Designing a nanobody against ribonuclease T2

The target is ribonuclease T2 from Sphingomonadaceae, possibly a single domain of it.

Target sequence: MVPIDGYILALSWSPQHCARARNPDRFQCENNRFGFILHGLWPQGRNGSWPQYCRPAAPLSAAVLRSNLCATPSANLMQHEWAKHGTCMARKPEAYFDQARAAYGRLRFPDTLALARRDGLTVGSLTAAMVSANGRALSARSIKIRTTRDGWLEEVQICLDRRQRFAVCGADDRPAPSPTRAIRIRL

Starting nanobody, numbered sequentially along the chain: QVQLVESGGGLVQAGGSLRLSCTASGYLIFFFTLAWYRQAPGKERELVAAISSEGRTKYADSVKGRFTISRDNTKNTVSLQMDSLKPEDTAVYYCNAIDKDFGGEFSSNFWGQGTQVTVSS

A model of the two together, with the target as the first chain:
């Protein structure tokens, strides 16, 4: 295991993913209507490094898939996240997904449908809504909003420390949009 | 790290055939776009063929009709069948794998060490 200095908890906005994916998962995109789903929990190494694919990954068991499908409604996504990220932070898939679900379960989400219908929504106002939904535990400095180039919400990323508590986000190769930037949420 | 191991290169006479294979042992590659590139001496590396995770293929014009790319996700392999080989096909051939971007992640791009293909007149 490589030394881990923190984590990103990544939350994918499912309607946007499904609208843009080349081969969208039928359970996630056609059979069901999900909002923010657990994309993954991503360990960060020293000096801002991103360890990836640290060990060979076997196919996930049916039991692991069933236990996580409500949080991550795509077997292919679960397998990818274990292979790419989980193998760098846990010995077994069960331990990885337990940690990821625990982090996901501590978040509260604002009324995203209401936000999608507001005129003048910005990155800053979405960030503030996330903060408000989570109280004193979450600050704006722990949140990164990811959008398409044309301003559609793709993902919310939460920065965590080594103990997986909310933490101020560090430096990033991919800067977040300005808080004043207009944003749209696909329904 | 994902390791890609090529095999099947060698010396062949013009008009002959070779089959290149590339394996990522112990890794599940069904979510990768897989490709073969080649680089001849003094030239830049160029795409030869690619196959998406969904099985869609793309070929360089110079190899269409002669080369066929395929993948076997159960064996974690990608292959390149090369028929009607010409001296101009002489190059080092490299296996390439790019994982899918699942929104907000950095892409991962992996290369093999290369295998020499030499086509003699």
């Amino acid at each position: 295991m490589v030394p881990i200095d923190g984590y990103i908890l990544a939350l994918s906005w499912s309607p946007q993913h499904c609208a843009r994916a080349r081969n969208p998962d039928r359970f996630q995109c056609e059979n069901n209507r999900f909002g923010f789903i657990l994309h993954g929990l991503w360990p960060q190494g020293r000096n801002g490094s991103w360890p990836q694919y640290c060990r060979p990954a076997a196919p996930l068991s049916a039991a692991v898939l069933r236990s996580n499908l409500c949080a991550t409604p795509s077997a292919n996504l679960m397998q990818h996240e274990w292979a790419k990220h989980g193998t760098c932070m846990a010995r077994k898939p069960e331990a990885y997904f337990d940690q990821a679900r625990a982090a996901y379960g501590r978040l509260r989400f604002p009324d995203t449908l209401a936000l999608a219908r507001r005129d003048g929504l910005t990155v800053g106002s979405l960030t503030a809504a996330m903060v408000s939904a989570n109280g004193r535990a979450l600050s704006a400095r722990s949140i990164k909003i990811r959008t398409t180039r044309d301003g559609w919400l793709e993902e919310v990323q939460i920065c965590l420390d080594r103990r997986q508590r909310f933490a101020v986000c560090g430096a990033d190769d991919r800067p977040a949009p300005s808080p004043t930037r207009a944003i749209r949420i696909r329904l | 790290q994902v390791q890609l191991v090529e095999s099947g290169g060698g010396l062949v006479q013009a008009g002959g055939s070779l089959r290149l294979s590339c394996t990522a042992s112990g890794y599940l590659i069904f979510f990768f776009t897989l490709a073969w590139y080649r680089q001849a001496p003094g030239k830049e590396r160029e795409l030869v063929a690619a196959i998406s995770s969904e099985g869609r293929t793309k070929y360089a014009d110079s190899v269409k009709g002669r080369f066929t790319i395929s993948r076997d996700n159960t064996k974690n392999t990608v292959s390149l069948q090369m028929d009607s080989l010409k001296p101009e096909d002489t190059a080092v051939y490299y296996c390439n794998a790019i994982d899918k971007d699942f929104g907000g992640e950095f892409s991962s791009n992996f290369w093999g060490q290369g295998t020499q293909v030499t086509v003699s007149s």

All structures and outcomes here come from computational prediction, and none has been confirmed by experiment.

Trial 1 makes the substitutions Y27F in CDR1 and S107G and S108N in CDR3 of the starting nanobody, our initial template. Y27 rests against the target's Y53, R55 and P56, S107 grazes its K84, and S108 hydrogen-bonds to its Q52. Predicted affinity is about the same, so the template stays. In a shifted pose, F27 retains only target Y53, while N108 keeps the hydrogen bond and also meets Y53. Gains and losses may roughly cancel.

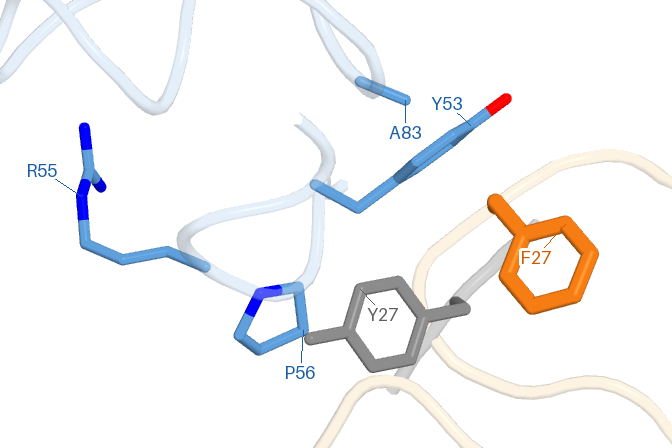
Y27F beside target Y53, R55 and P56, with the old side chain in gray, the new one in orange and target residues in blue. Each close-up shows one of several predicted models, with close polar atoms joined by dashes; the text goes by what most predictions agree on, which may be fewer bonds.

Trial 2 combines D99E, E105G and S107W in CDR3. D99 hydrogen-bonds to target Y53 and forms a salt bridge with target K84, which S107 brushes. E105 also pairs with K84 and hydrogen-bonds to target H39, W42 and H85, despite the nearby negative charge of target E81. The variant comes out behind in the prediction. E99 preserves the aspartate's bonds and W107 adds little, but G105 has no stable contact. Losing the glutamate's polar network is the likeliest cause, though this trial does not isolate it.

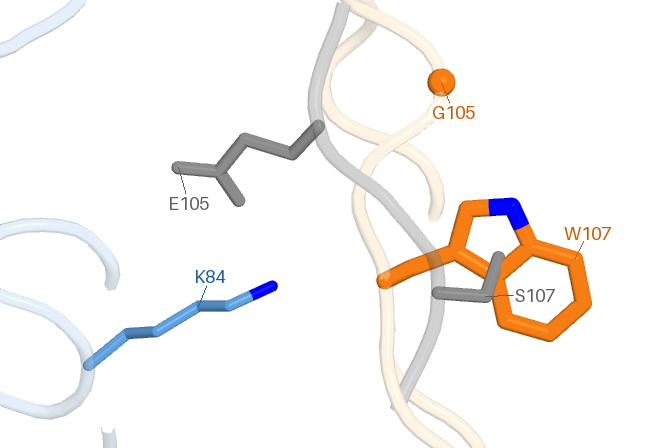
E105G and S107W near target K84, with the old binder laid onto the new pose.

Trial 3 tests S108R alone, replacing the serine that hydrogen-bonds to target Q52. By the model, this variant is far less likely to bind. It cannot be placed reliably on the target, so there are no new contacts to read. Arginine may be too long for the site, or its charge may be unwelcome near target K84.

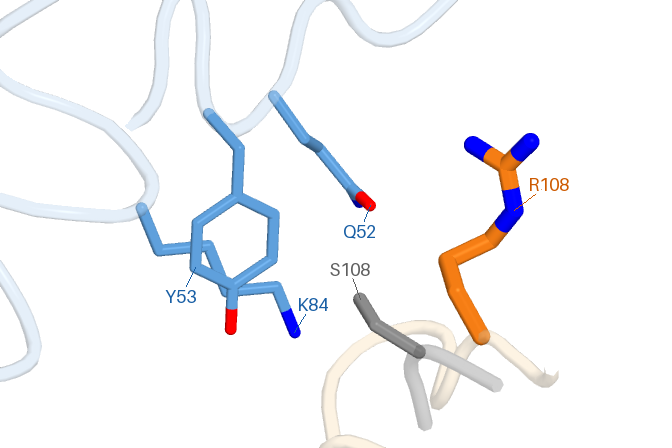
S108R with target Q52, Y53 and K84.

Trial 4 is E105N, at the glutamate held by target H39, W42, K84 and H85. The substitution is predicted to impair binding. N105 only skims target R174, and the binder's G104 and F106 lose their contacts with that arginine. As with glycine, the polar network is gone, which suggests that this site needs glutamate's reach, its charge, or both.

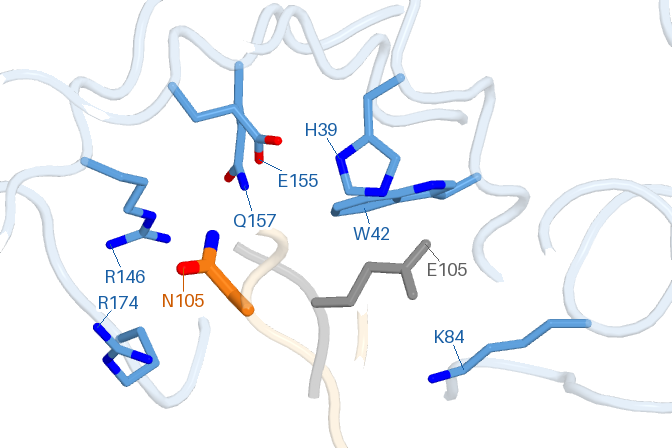
E105N among target H39, W42, K84 and R174.

Trial 5 pairs S107T with S108A. The first serine lightly touches target K84, and the second bonds to target Q52. Predicted affinity is higher, and both substitutions enter the template. T107 makes only glancing contacts, A108 packs against target Y53, and the binder's F31 gains target A83, although some backbone hydrogen bonds disappear. A small nonpolar group against the tyrosine ring may be worth more than serine's hydrogen bond, but the two substitutions cannot be separated.

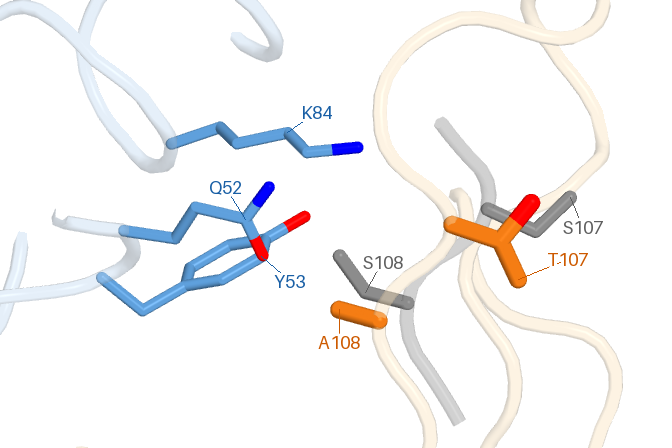
S108A and S107T beside target Q52, Y53 and K84.

Trial 6 makes F106W in CDR3. The phenylalanine lies against target W42 and W50, and its backbone bonds to target Q52 and K84. The variant is expected to be a weaker binder and is dropped. Tryptophan keeps the same partners, so the contacts do not explain the result.

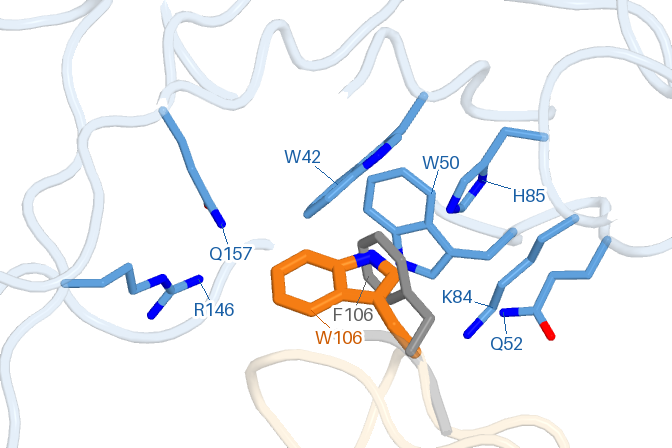
F106W with target W42, W50, Q52 and K84.

Trial 7 changes all three loops, with F31Y in CDR1, E54D in CDR2 and F102S in CDR3. F31 contacts target Y53, H80 and A83, E54 meets target N23, and F102 covers target N76, L77 and H80. Predicted affinity is much lower. The pose moves, Y31 settles on target N76, L77 and H80, D54 forms a salt bridge with target R22, and S102 holds nothing steadily. Disturbing the two phenylalanines on this helical patch plausibly costs more than the salt bridge returns.

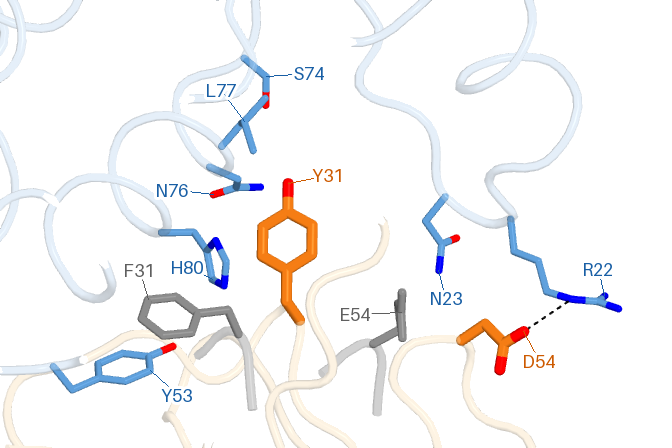
F31Y and E54D with target R22, N23, N76, L77 and H80.

Trial 8 takes E54D by itself, shortening the side chain that rests on target N23. It comes out ahead in the prediction and joins the template. D54 now hardly reaches N23, while in CDR3 G104 regains a backbone bond to target R174 and E105 packs against target H85. The local contacts offer no clear reason, but the result points to F31Y, F102S or both as the trouble in trial 7.

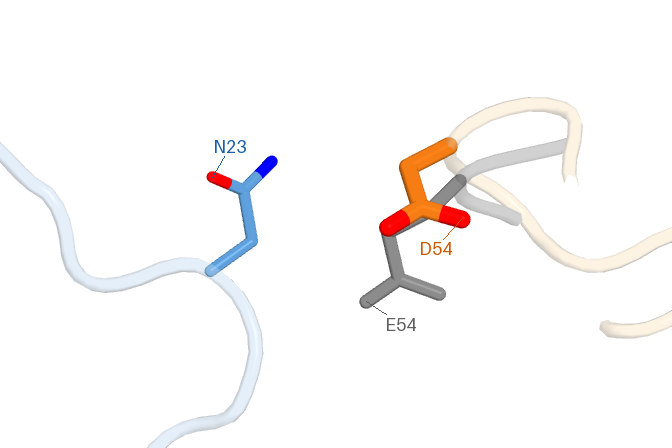
E54D beside target N23.

Trial 9 introduces F30Y, R56Y and D99P. F30 in CDR1 sits on target N76 and Q79, R56 in CDR2 lies against the like-charged target R22, and D99 bonds to target Y53, H80 and K84. The set is predicted to impair binding severely, and no dependable pose emerges. Proline is a reasonable suspect, since it removes the carboxylate and constrains the CDR3 backbone, but the other substitutions may contribute.

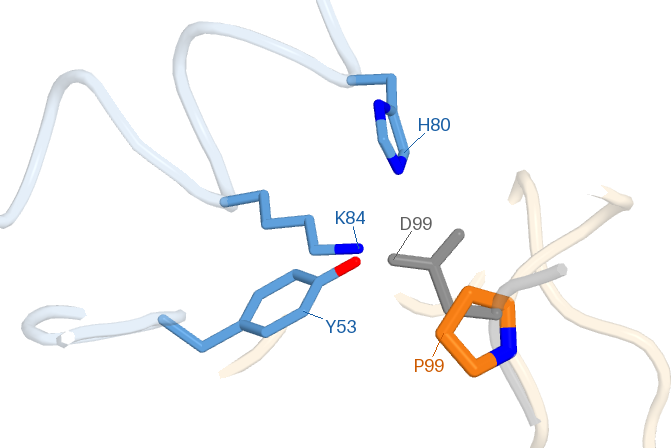
D99P near target Y53, H80 and K84, with the variant laid onto the earlier design's pose.

Trial 10 combines Y27F and L28F in CDR1 with D101E in CDR3. Y27 bonds to the backbone of target Y53 and lies along Y53, R55 and P56. L28 touches target P59 and Q79, and D101 has no regular partner. The model finds this variant more likely to bind, and it becomes the template. The pose shifts, with F27 keeping only target Y53 and F28 spreading over target A57, A58, P59 and Q79. E101 reaches target H39 and forms a salt bridge with K84, though close to E81. Broader packing by the ring and the longer reach of the acid could both help.

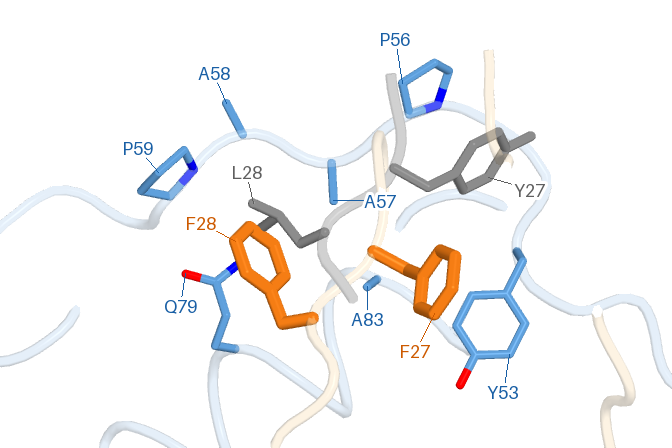
L28F and Y27F with target Y53, A57, A58, P59 and Q79.

Trial 11 makes F28L, D99T and F106I. F28 covers target A57 to P59 and Q79, D99 links target Y53 and K84, and F106 contacts target W42, W50 and H85. The variant falls far behind in the prediction, and its placement is too uncertain to interpret. Removing two rings and a salt-bridging charge together may weaken too much of the interface.

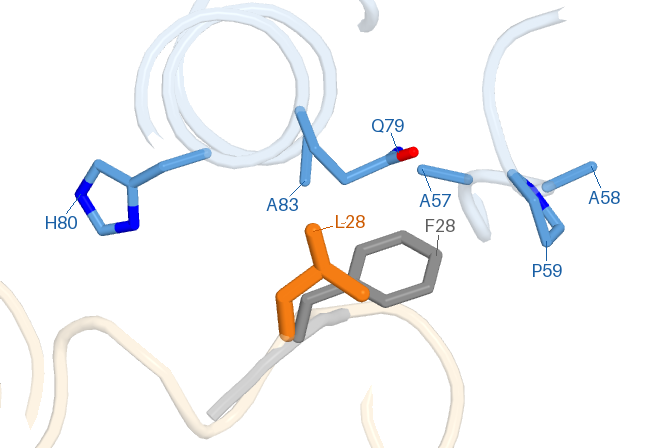
F28L near target A57, A58, P59 and Q79, with the variant laid onto the earlier design's pose.

Trial 12 pairs F30N with R56Y. F30 leans on target N76 and Q79, and R56 still neighbors target R22. Predicted affinity is lower. Y56 trades the charge repulsion for a hydrogen bond to R22, which looks favorable, but N30 scarcely touches N76. The lost aromatic packing at binder position 30 is therefore the more likely cause.

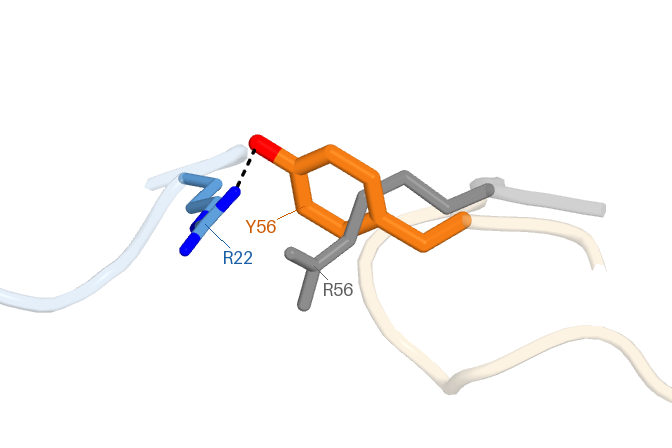
R56Y beside target R22.

Trial 13 tests F27E and F28L, replacing the rings on target Y53 and on target A57 to P59 and Q79. The result is expected to be a much weaker binder. E27 still meets Y53, but L28 gives up A57 and A58, the pose shifts, and the binder's G26 loses its backbone bond to A57. Leucine served in earlier templates, so the size of the drop may also reflect placing a charge where a ring used to pack.

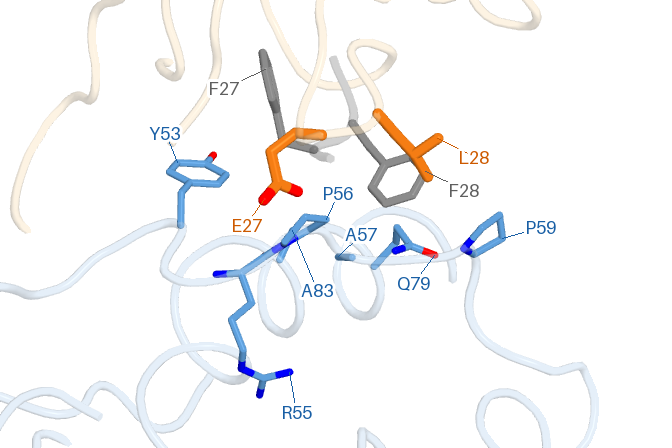
F28L and F27E with target Y53, A57, P59 and Q79.

Trial 14 brings together R56S in CDR2 and G103L and F106R in CDR3. R56 presses against target R22, G103 grazes target R174, and F106 lies on target W42, W50 and H85. The combination is predicted to improve binding and becomes the template. S56 removes the like-charge pairing, and L103 packs against target E154. R106 stays on target W50 and adds a salt bridge to D173, while the binder's E101 loses its bridge to target K84. Any of the three may help. Unlike tryptophan or isoleucine, arginine at 106 can both lie along a ring and pair with an acid.

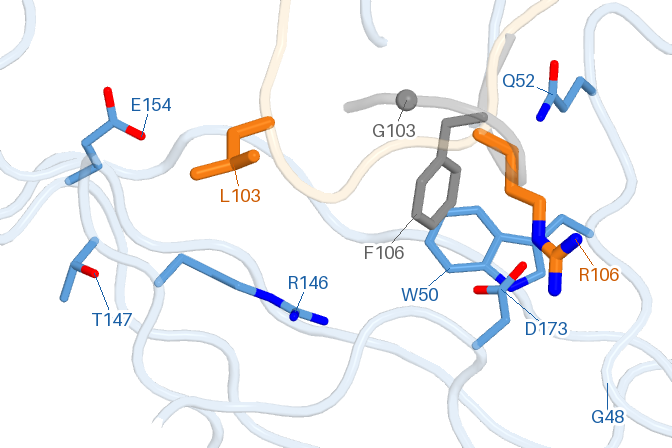
F106R and G103L with target W50, Q52, E154 and D173.

Trial 15 makes F28L, D99E and G104N. F28 spans target A57 to P59 and Q79, D99 holds target Y53 and K84, and G104 in CDR3 brushes target W42, W50, Q157 and R174. By the model, the variant is less likely to bind, and the template stands. E99 keeps its partners and adds target H80, and N104 meets target R146, with backbone bonds to Q157 and R174. L28, however, retains only target Q79. That lost packing may outweigh the additions, though no substitution is isolated.

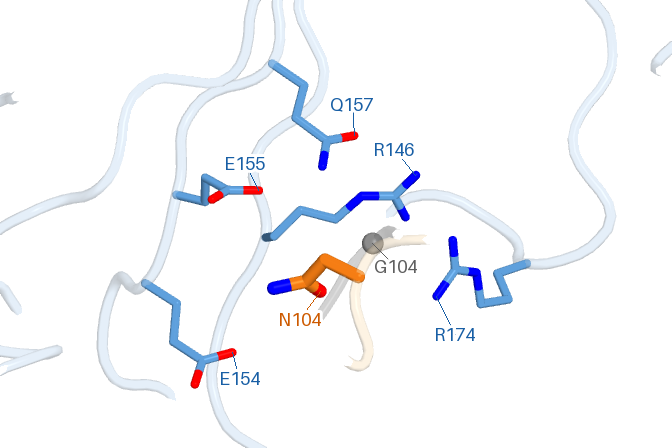
G104N among target R146, Q157 and R174.

The best design overall is the template from trial 14, carrying Y27F, L28F, E54D, R56S, D101E, G103L, F106R, S107T and S108A. Its predicted affinity is far higher than that of the start, and its interface is modelled with confidence.

Final sequence: QVQLVESGGGLVQAGGSLRLSCTASGFFIFFFTLAWYRQAPGKERELVAAISSDGSTKYADSVKGRFTISRDNTKNTVSLQMDSLKPEDTAVYYCNAIDKEFLGERTANFWGQGTQVTVSS

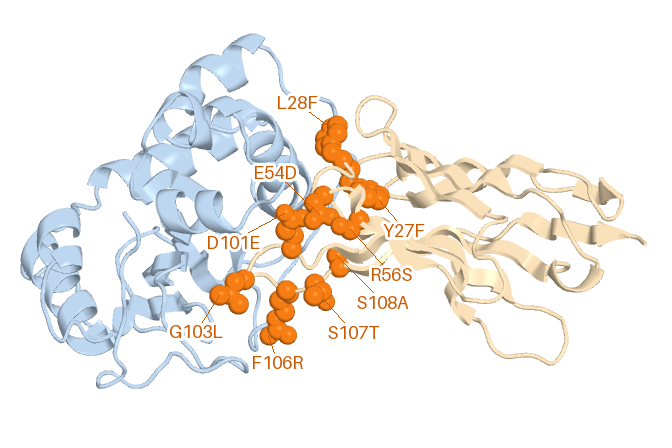
The whole final complex, with the target in pale blue, the binder in pale orange and the side chains that differ from the start as orange spheres.

Against this target, the predictions favor an aromatic CDR1. The binder's F28 covers the target loop from A57 to P59, and its F30 and F31, helped by F102 of CDR3, cover the helical patch at target N76, L77 and H80. The binder's F27, F32, A108 and F110 surround target Y53. In CDR3 the predictions favor acids at 99 and 105 facing target K84, with glutamate at 105 also reaching target H39 and H85. In CDR2 they prefer aspartate at 54, which pairs with target R22 in the final model. Serine at 56, leucine at 103 and arginine at 106, opposite target D173, are supported only as a group.

Single substitutions argue against asparagine at 105, tryptophan at 106 and arginine at 108. Less directly, the combined trials suggest avoiding proline or threonine at 99, and any loss of the aromatic rings at 27, 28, 30 or 102.